# Varying a minibinder against a cysteine dioxygenase family protein

Our target was a cysteine dioxygenase family protein from Actinomycetota.

Target sequence: MSLTTAELERFVASLAAAPELWHDHVRHQNDARVYEQIWDGDDVNAWVICWSEDQDTGFHDHDQSAAAIAVISGSVREDRLRLDGEPRSQWFGPGATLTVAPVAIHRVLHAGAGPAVTIHAYSPPLTRTGAYRLGPDGELERESLPFEEELRIEPARA

Starting minibinder: DKENERALAKMMAEIRKVMRENGIDPKKVIIKLRFFKNKKTGEVLVLVKLVSKTGTVLVTILLHFQLKQ

This is the structural model for those sequences.
């Protein structure tokens, strides 16, 4: 089963409002994002993610799952790829939510000063993502990866 | 953004259809995409190559989208 986009957005907002589910997992490190799965359900799964400076997800899609993200503290930037290849950027601070269609190609990265914390929920439960990179000839390349490998992707640097 | 999402959805649906028709496992292929945009008309051509992990081109597809109204 899967949630509608509106249901998923309400779900992630409810997780954000329940710090007993995530607050013990909040910590930050310079080497890699800190993350923990906080929900493992038949219709939805979810993670808390902790961001330090220079940390980002790299560009990816969510296979056949929709995503919703709630910002708990700090700030993040979302970049979305367009078919013509020019990304669009948007910034989000505490209390904001955003939704992501399964086919959307995006990255999320630390923004602003100080550490950031977000919660990410997916429906149907996320198991694989498509990871994107730009090839040497200007081709966009997509590779299917298990979601745990996407969580370990090192920050992209300008 | 909604036009971009709809076009991406159509592109991915067509690619998945081609993979099914050719018995290609999505987990074992690299999808290479090259975009050609006509800025005057909003037409976009997408050259798609489905490439094995060893570098063999399994299928090549040319897709056409209209993004301008």
């Amino acid at each position: 089963m899967s949630l509608t986009t509106a249901e998923l957005e309400r779900f992630v907002a409810s997780l954000a409002a329940a710090p007993e589910l995530w607050h013990d997992h909040v910590r930050h490190q310079n080497d890699a994002r800190v993350y923990e799965q906080i929900w493992d359900g038949d219709d939805v799964n979810a993670w808390v993610i902790c961001w330090s400076e220079d940390q980002d997800t790299g560009f990816h899609d969510h296979d056949q799952s929709a995503a919703a993200i709630a910002v708990i503290s700090g700030s993040v930037r979302e970049d979305r790829l367009r078919l013509d290849g020019e990304p669009r950027s948007q910034w989000f601070g505490p209390g904001a939510t955003l939704t992501v269609a399964p086919v959307a190609i995006h990255r999320v990265l630390h923004a602003g000063a100080g550490p950031a914390v977000t919660i990410h929920a997916y429906s149907p439960p996320l198991t694989r993502t498509g990871a994107y990179r730009l090839g040497p000839d200007g081709e966009l390349e997509r590779e299917s990866l298990p979601f745990e490998e996407e969580l370990r992707i090192e920050p992209a640097r300008a | 953004d909604k036009e971009n999402e709809r076009a991406l959805a159509k592109m991915m649906a067509e690619i998945r259809k081609v993979m099914r028709e050719n018995g290609i496992d999505p987990k074992k292929v690299i999808i290479k995409l090259r975009f050609f945009k006509n800025k005057k008309t909003g037409e976009v051509l997408v050259l798609v190559k489905l490439v094995s992990k060893t570098g063999t081109v399994l299928v090549t597809i040319l897709l056409h989208f209209q993004l301008k109204q």

All structures and binding effects here were predicted by computation, and none was measured.

## 1. p.Leu67Ala

We began with p.Leu67Ala, which was expected to leave affinity about the same. Leu67, in a loop near the binder's C-terminus, only grazed the target's Leu83, and the shorter alanine made no lasting contact. There was probably little to lose. The starting sequence remained the best design so far.

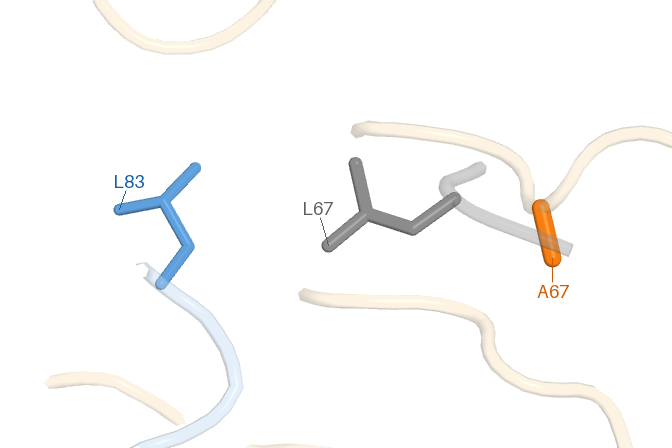
The p.Leu67Ala substitution beside target Leu83, with the old side chain in gray, the new one in orange and the target in blue. Each close-up shows one of several predicted models, with close polar atoms joined by dashes; the discussion ignores those that don't recur across predictions.

## 2. p.Asp1Trp + p.Leu33Asn

The mutant p.Asp1Trp + p.Leu33Asn was expected to reduce affinity and was set aside. At the binder's N-terminus, tryptophan lay against target Arg80, Arg82 and Arg88, giving up aspartate's salt bridges to Arg82 and Arg88. In the binder's first strand, Asn33 kept the backbone pairing with target Leu140 but replaced leucine's nonpolar contact with a hydrogen bond to that residue's backbone. Binder Arg16 also gained contact with target Gln64. Lost charge pairing, lost hydrophobic contact or both could have been responsible.

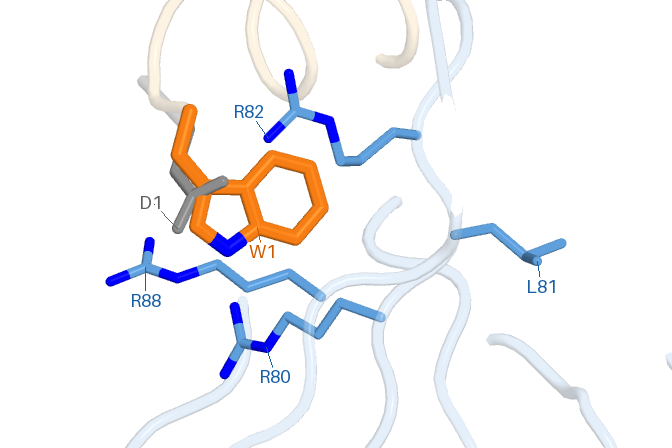
The p.Asp1Trp substitution with target Arg80, Leu81, Arg82 and Arg88.

## 3. p.Glu21Lys + p.Lys53Pro

With p.Glu21Lys + p.Lys53Pro, no real change in affinity was expected, and neither substitution was kept. Position 21, in the binder's helix, had no stable contact with either charge. In a binder loop, proline removed the contact and salt bridge between Lys53 and target Glu143. That bridge therefore looked dispensable, as charge pairs exposed to water often are.

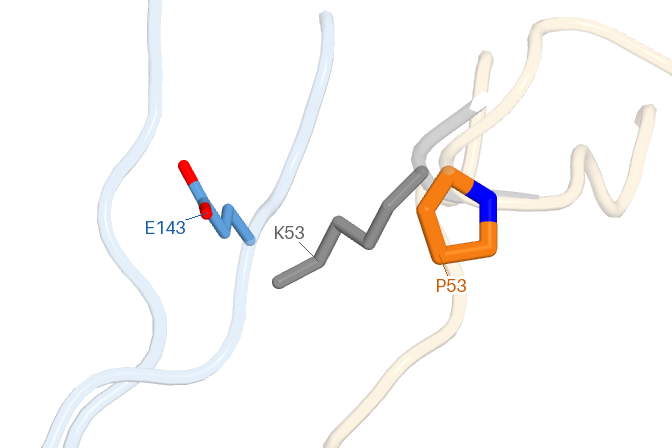
The p.Lys53Pro substitution near target Glu143.

## 4. p.Lys37Pro

The single substitution p.Lys37Pro was expected to enhance affinity, and this mutant became the best design so far. Both lysine and proline, in the binder's first strand, rested against target Asp84, so the contacts alone did not explain the gain. Proline restricts the backbone, and it may have held this stretch in a shape that suited the target's loop.

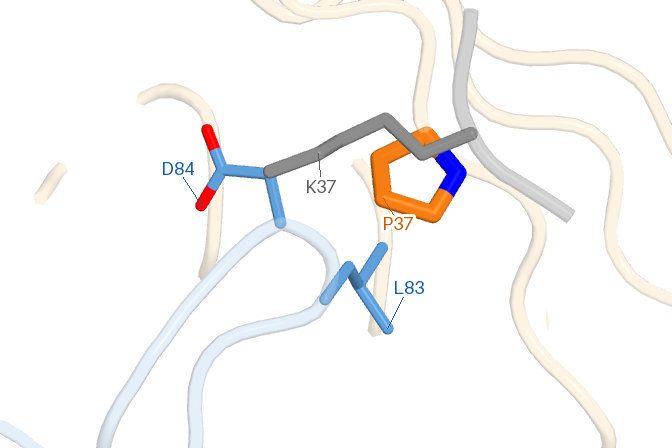
The p.Lys37Pro substitution with target Leu83 and Asp84.

## 5. p.Asn4Val

Affinity was expected to hold steady with p.Asn4Val, which was not carried forward. From the binder's helix, Asn4 hydrogen-bonded to the backbone of target Leu81 and Leu83 and leaned on Arg82. Valine kept only the Arg82 contact, while binder Leu8 newly reached target Ile105. Perhaps the added nonpolar contact made up for the missing hydrogen bonds.

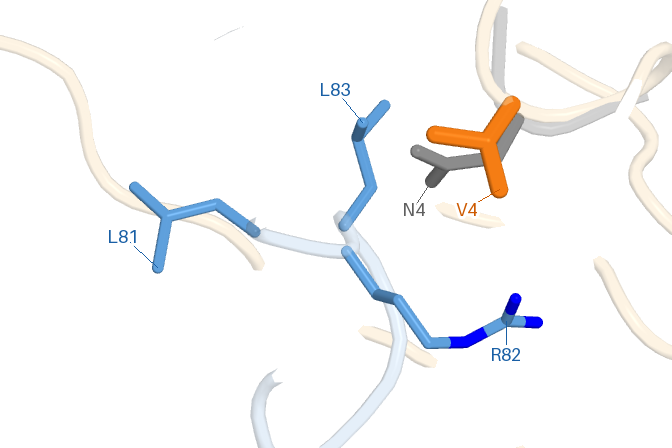
The p.Asn4Val substitution beside target Leu81, Arg82 and Leu83.

## 6. p.Leu8Thr + p.Ala9Phe

Further along the helix, p.Leu8Thr + p.Ala9Phe was expected to make little difference to affinity and was not retained. Both positions still met target Val103, but the smaller, more polar threonine lost leucine's contact with target Leu83. Binder Val44 also lost Leu83, and binder Glu5 lost its salt bridge to target Arg80. The large phenylalanine ring may have compensated, though it was never tried alone.

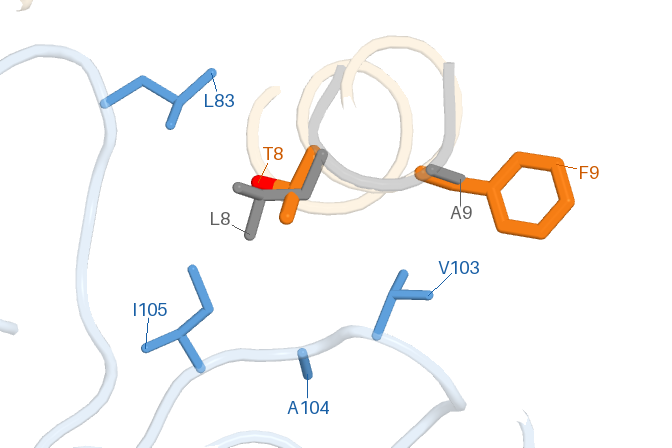
The p.Leu8Thr + p.Ala9Phe substitutions with target Leu83, Val103, Ala104 and Ile105.

## 7. p.Lys27Tyr

Next came p.Lys27Tyr, with essentially no expected effect on affinity. This binder loop position sat against target Arg128 before and after. We might have thought it useful to replace a positive charge beside arginine with an aromatic ring, but no benefit appeared, and Lys27 stayed.

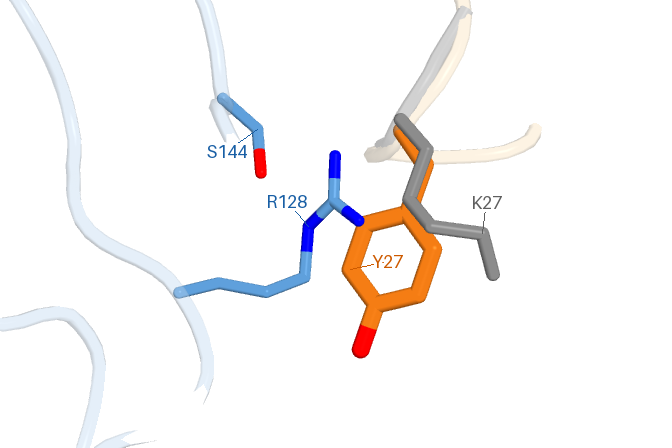
The p.Lys27Tyr substitution near target Arg128 and Ser144.

## 8. p.Lys27Tyr + p.Thr60Ser

The combination p.Lys27Tyr + p.Thr60Ser was likewise expected to leave affinity much as it was. Binder Tyr27 again met target Arg128, while neither threonine nor serine at position 60, in the binder's third strand, engaged the target. Removing a methyl group there apparently mattered little, and the best design so far stood.

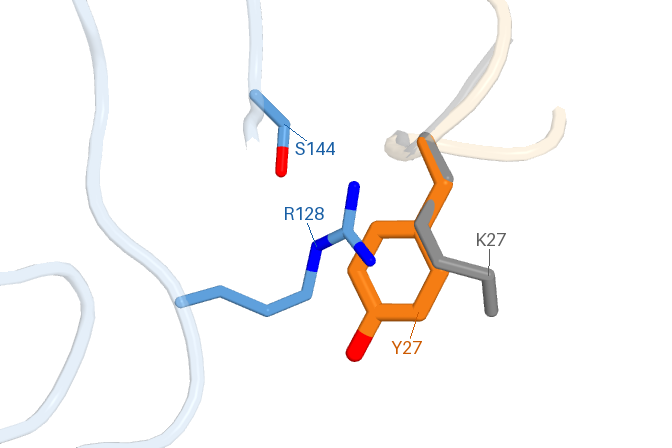
The p.Lys27Tyr substitution of this double mutant, with target Arg128 and Ser144.

## 9. p.Lys27Gln

For p.Lys27Gln, expected affinity was about unchanged, so lysine remained. Glutamine preserved the loop's contact with target Arg128. Charged, aromatic and neutral polar side chains had now fared alike, suggesting that this contact depended little on chemistry.

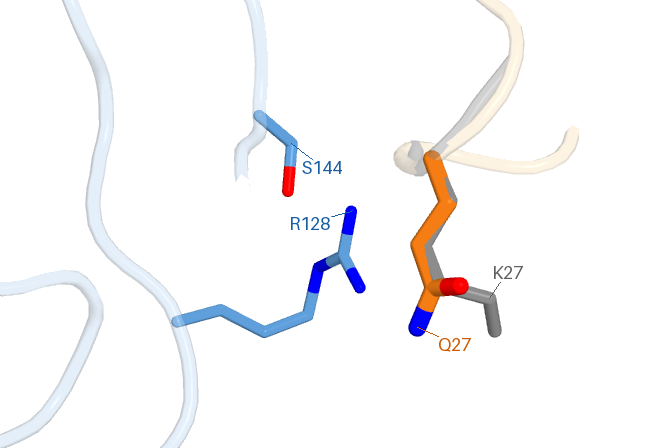
The p.Lys27Gln substitution beside target Arg128 and Ser144.

## 10. p.Lys27Tyr + p.Pro37Lys

Together, p.Lys27Tyr + p.Pro37Lys were expected to reduce affinity, and the mutant was dropped. The contacts offered no explanation: binder position 27 still touched target Arg128, and position 37 still touched target Asp84. But recall that Tyr27 alone had been neutral. The comparison pointed to the return of lysine at 37, consistent with proline helping to shape the first strand.

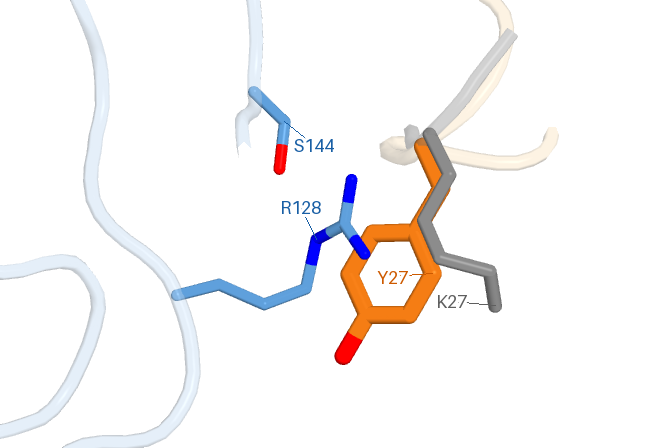
The p.Lys27Tyr substitution in this mutant, drawn with target Arg128 and Ser144.

## 11. p.Asp1Glu + p.Asn4Trp

Reduced affinity was expected from p.Asp1Glu + p.Asn4Trp, so neither substitution went forward. Despite keeping the negative charge, binder Glu1 lost the salt bridges to target Arg82 and Arg88. In the helix, Trp4 spread across target Leu81, Arg82 and Leu83, retaining the hydrogen bond to the Leu81 backbone but losing that to Leu83.

Elsewhere, binder Leu8 traded target Leu83 for Ile105, while binder Ile30 and Pro37 lost contact with target Glu143 and Asp84, respectively. The bulky indole may have shifted the binder, although its effect could not be separated from that of Glu1.

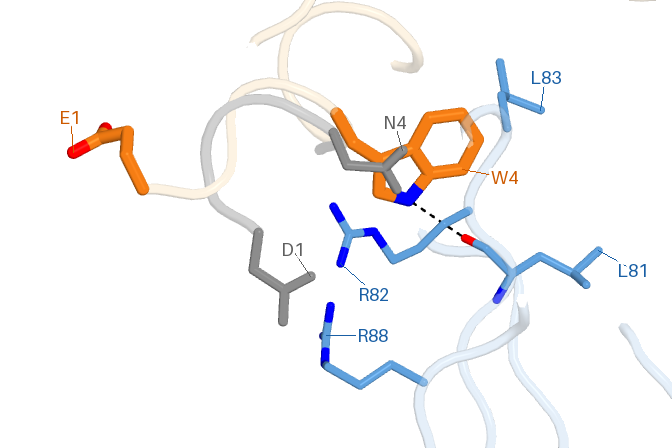
The p.Asp1Glu + p.Asn4Trp substitutions with target Leu81, Arg82, Leu83 and Arg88.

## 12. p.Val29Ile + p.Phe65Leu

The pair p.Val29Ile + p.Phe65Leu was expected to enhance affinity, and both joined Pro37 in the best design so far. In the binder's first strand, isoleucine only brushed target Arg142, as valine had. In its third strand, Leu65 just reached target Leu83, where phenylalanine had made no lasting contact. Meanwhile, binder Asn4 and Val44 lost their contacts with target Arg82 and Leu83, respectively.

These changes hardly accounted for the gain. A better fit within the binder's own fold was one possibility, and neither substitution could be credited alone.

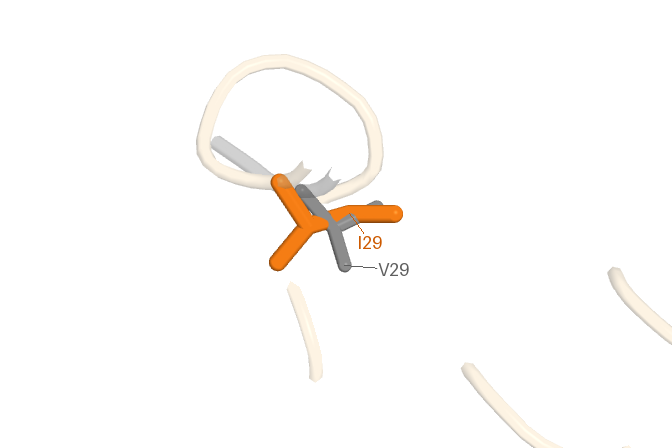
The p.Val29Ile substitution, with no target residue near enough to be drawn.

## 13. p.Arg16Thr

Little change in affinity was expected from p.Arg16Thr, and it was not adopted. Arg16 reached from the binder's helix to form a salt bridge with target Asp63 and to lie against Gln64. The short threonine lost these interactions, suggesting that they contributed little overall.

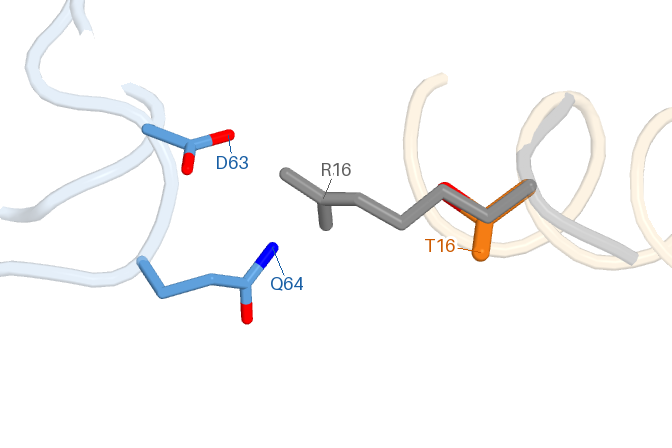
The p.Arg16Thr substitution with target Asp63 and Gln64.

## 14. p.Thr56Ile

The mutant p.Thr56Ile was expected to bind about as well as the best design so far and did not replace it. Neither side chain at this binder loop position held on to the target, so the added hydrophobic surface presumably had no partner there. Binder Asn4 regained contact with target Arg82, without evident benefit.

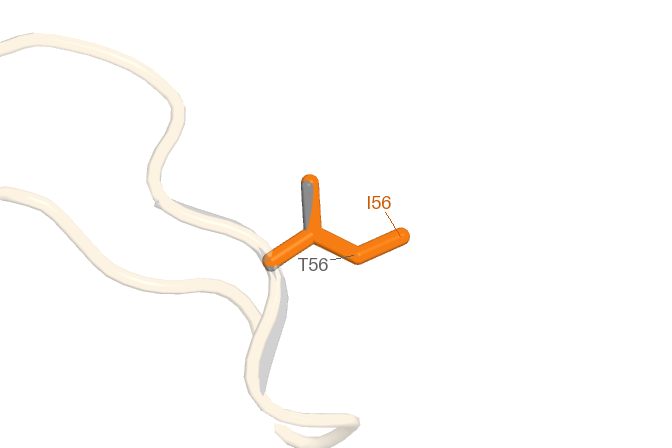
The p.Thr56Ile substitution, with no target residue close enough to show.

## 15. p.Arg16Lys

With p.Arg16Lys, affinity was again expected to stay level, and arginine was retained. Lysine kept the helix position positively charged, yet maintained neither the salt bridge to target Asp63 nor the contact with Gln64. Like threonine, it suggested that the binder could do without this patch.

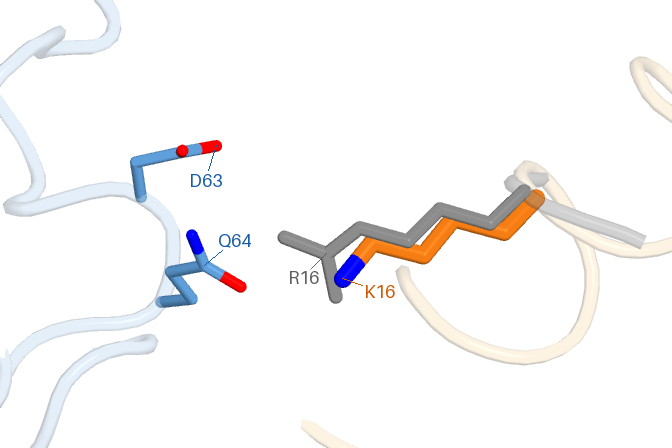
The p.Arg16Lys substitution near target Asp63 and Gln64.

## 16. p.Glu5Asp + p.Lys40Glu

Enhanced affinity was expected for p.Glu5Asp + p.Lys40Glu, which became the best design so far. In the binder's helix, the shorter Asp5 gave up the salt bridge to target Arg80 and settled against target Ala101, while binder Asn4 recovered contact with target Arg82. Binder loop position 40 had no stable contact before or after.

The shorter side chain may have let the helix sit more comfortably, or the charge reversal may have acted at a distance. This mutant could not distinguish those explanations.

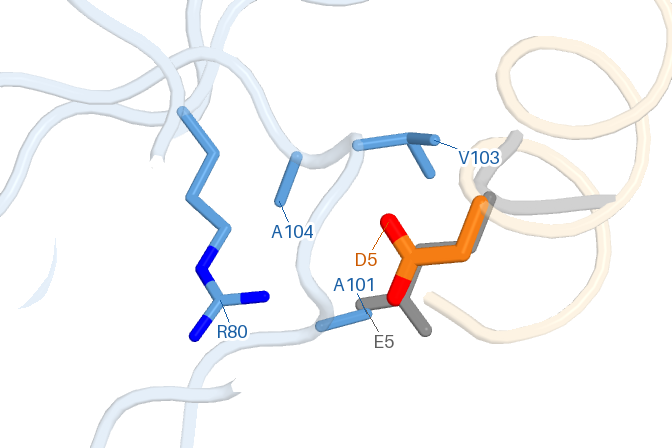
The p.Glu5Asp substitution with target Arg80, Ala101, Val103 and Ala104.

## 17. p.Asp1Asn + p.Leu33Phe

The substitutions p.Asp1Asn + p.Leu33Phe were expected to leave affinity roughly unchanged and were not kept. The binder's neutral Asn1 lost the salt bridge to target Arg82 and only skimmed Arg80, Arg82 and Arg88. Binder Phe33 preserved both the backbone pairing and the nonpolar contact with target Leu140, although binder Arg34 no longer rested on target Glu139.

Mutant 2 had also removed the Asp1 charge, but carried a polar residue at 33 and fared worse. The contrast hinted that a hydrophobic side chain mattered there, without isolating it.

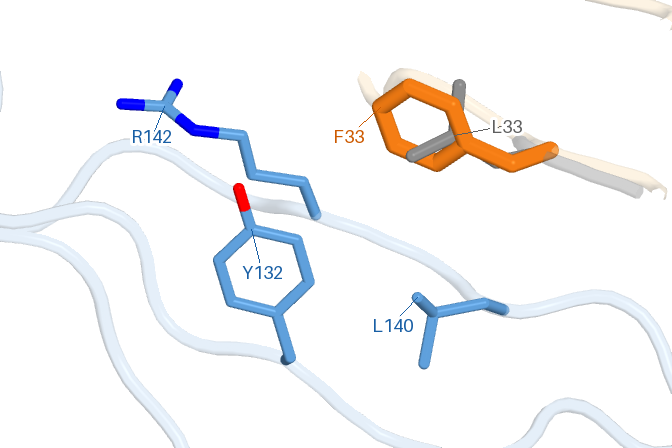
The p.Leu33Phe substitution with target Tyr132, Leu140 and Arg142.

## The overall best design

Mutant 16 was the overall best, carrying p.Glu5Asp + p.Val29Ile + p.Lys37Pro + p.Lys40Glu + p.Phe65Leu. Together, these were expected to enhance affinity greatly over the start, and the interface was predicted with confidence.

Its sequence: DKENDRALAKMMAEIRKVMRENGIDPKKIIIKLRFFPNKETGEVLVLVKLVSKTGTVLVTILLHLQLKQ

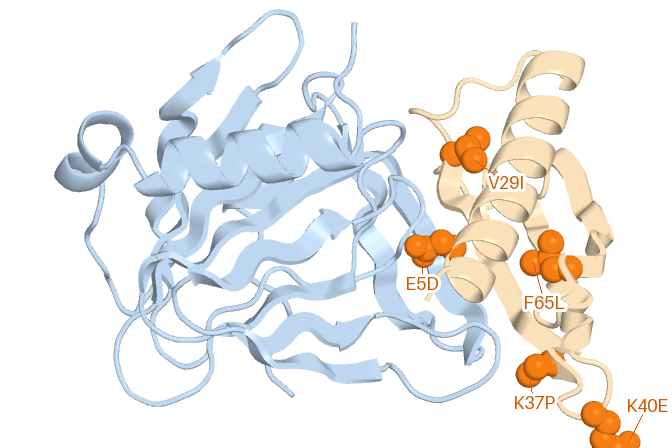
The whole final complex, with the target in pale blue, the binder in pale orange and side chains that differ from the start as orange spheres.

## What this target wanted from a binder

The predictions favored a binder whose first strand paired with a target strand, joining the backbones of binder Ile31 and Leu33 to target Arg142 and Leu140. A hydrophobic side chain seemed best at 33. Nearby, binder Lys32 and Lys49 supplied positive charges for target Glu141 and Glu139, although neither was varied.

They also favored nonpolar cover for target Leu83, Val103 and Ile105, shared among binder Leu8, Ala9, Met12 and Phe35. Beside that patch, compact asparagine or valine suited binder position 4, and proline at 37, against target Asp84, was the only individually established gain. Binder Ile29 with Leu65, and Asp5 with Glu40, were favored as pairs. Binder positions 16, 27, 53 and 67 tolerated the replacements tried, even where a salt bridge disappeared.

The predictions argued against lysine at 37, against a polar residue at 33 combined with tryptophan at 1, and against bulky tryptophan at 4 combined with glutamate at 1.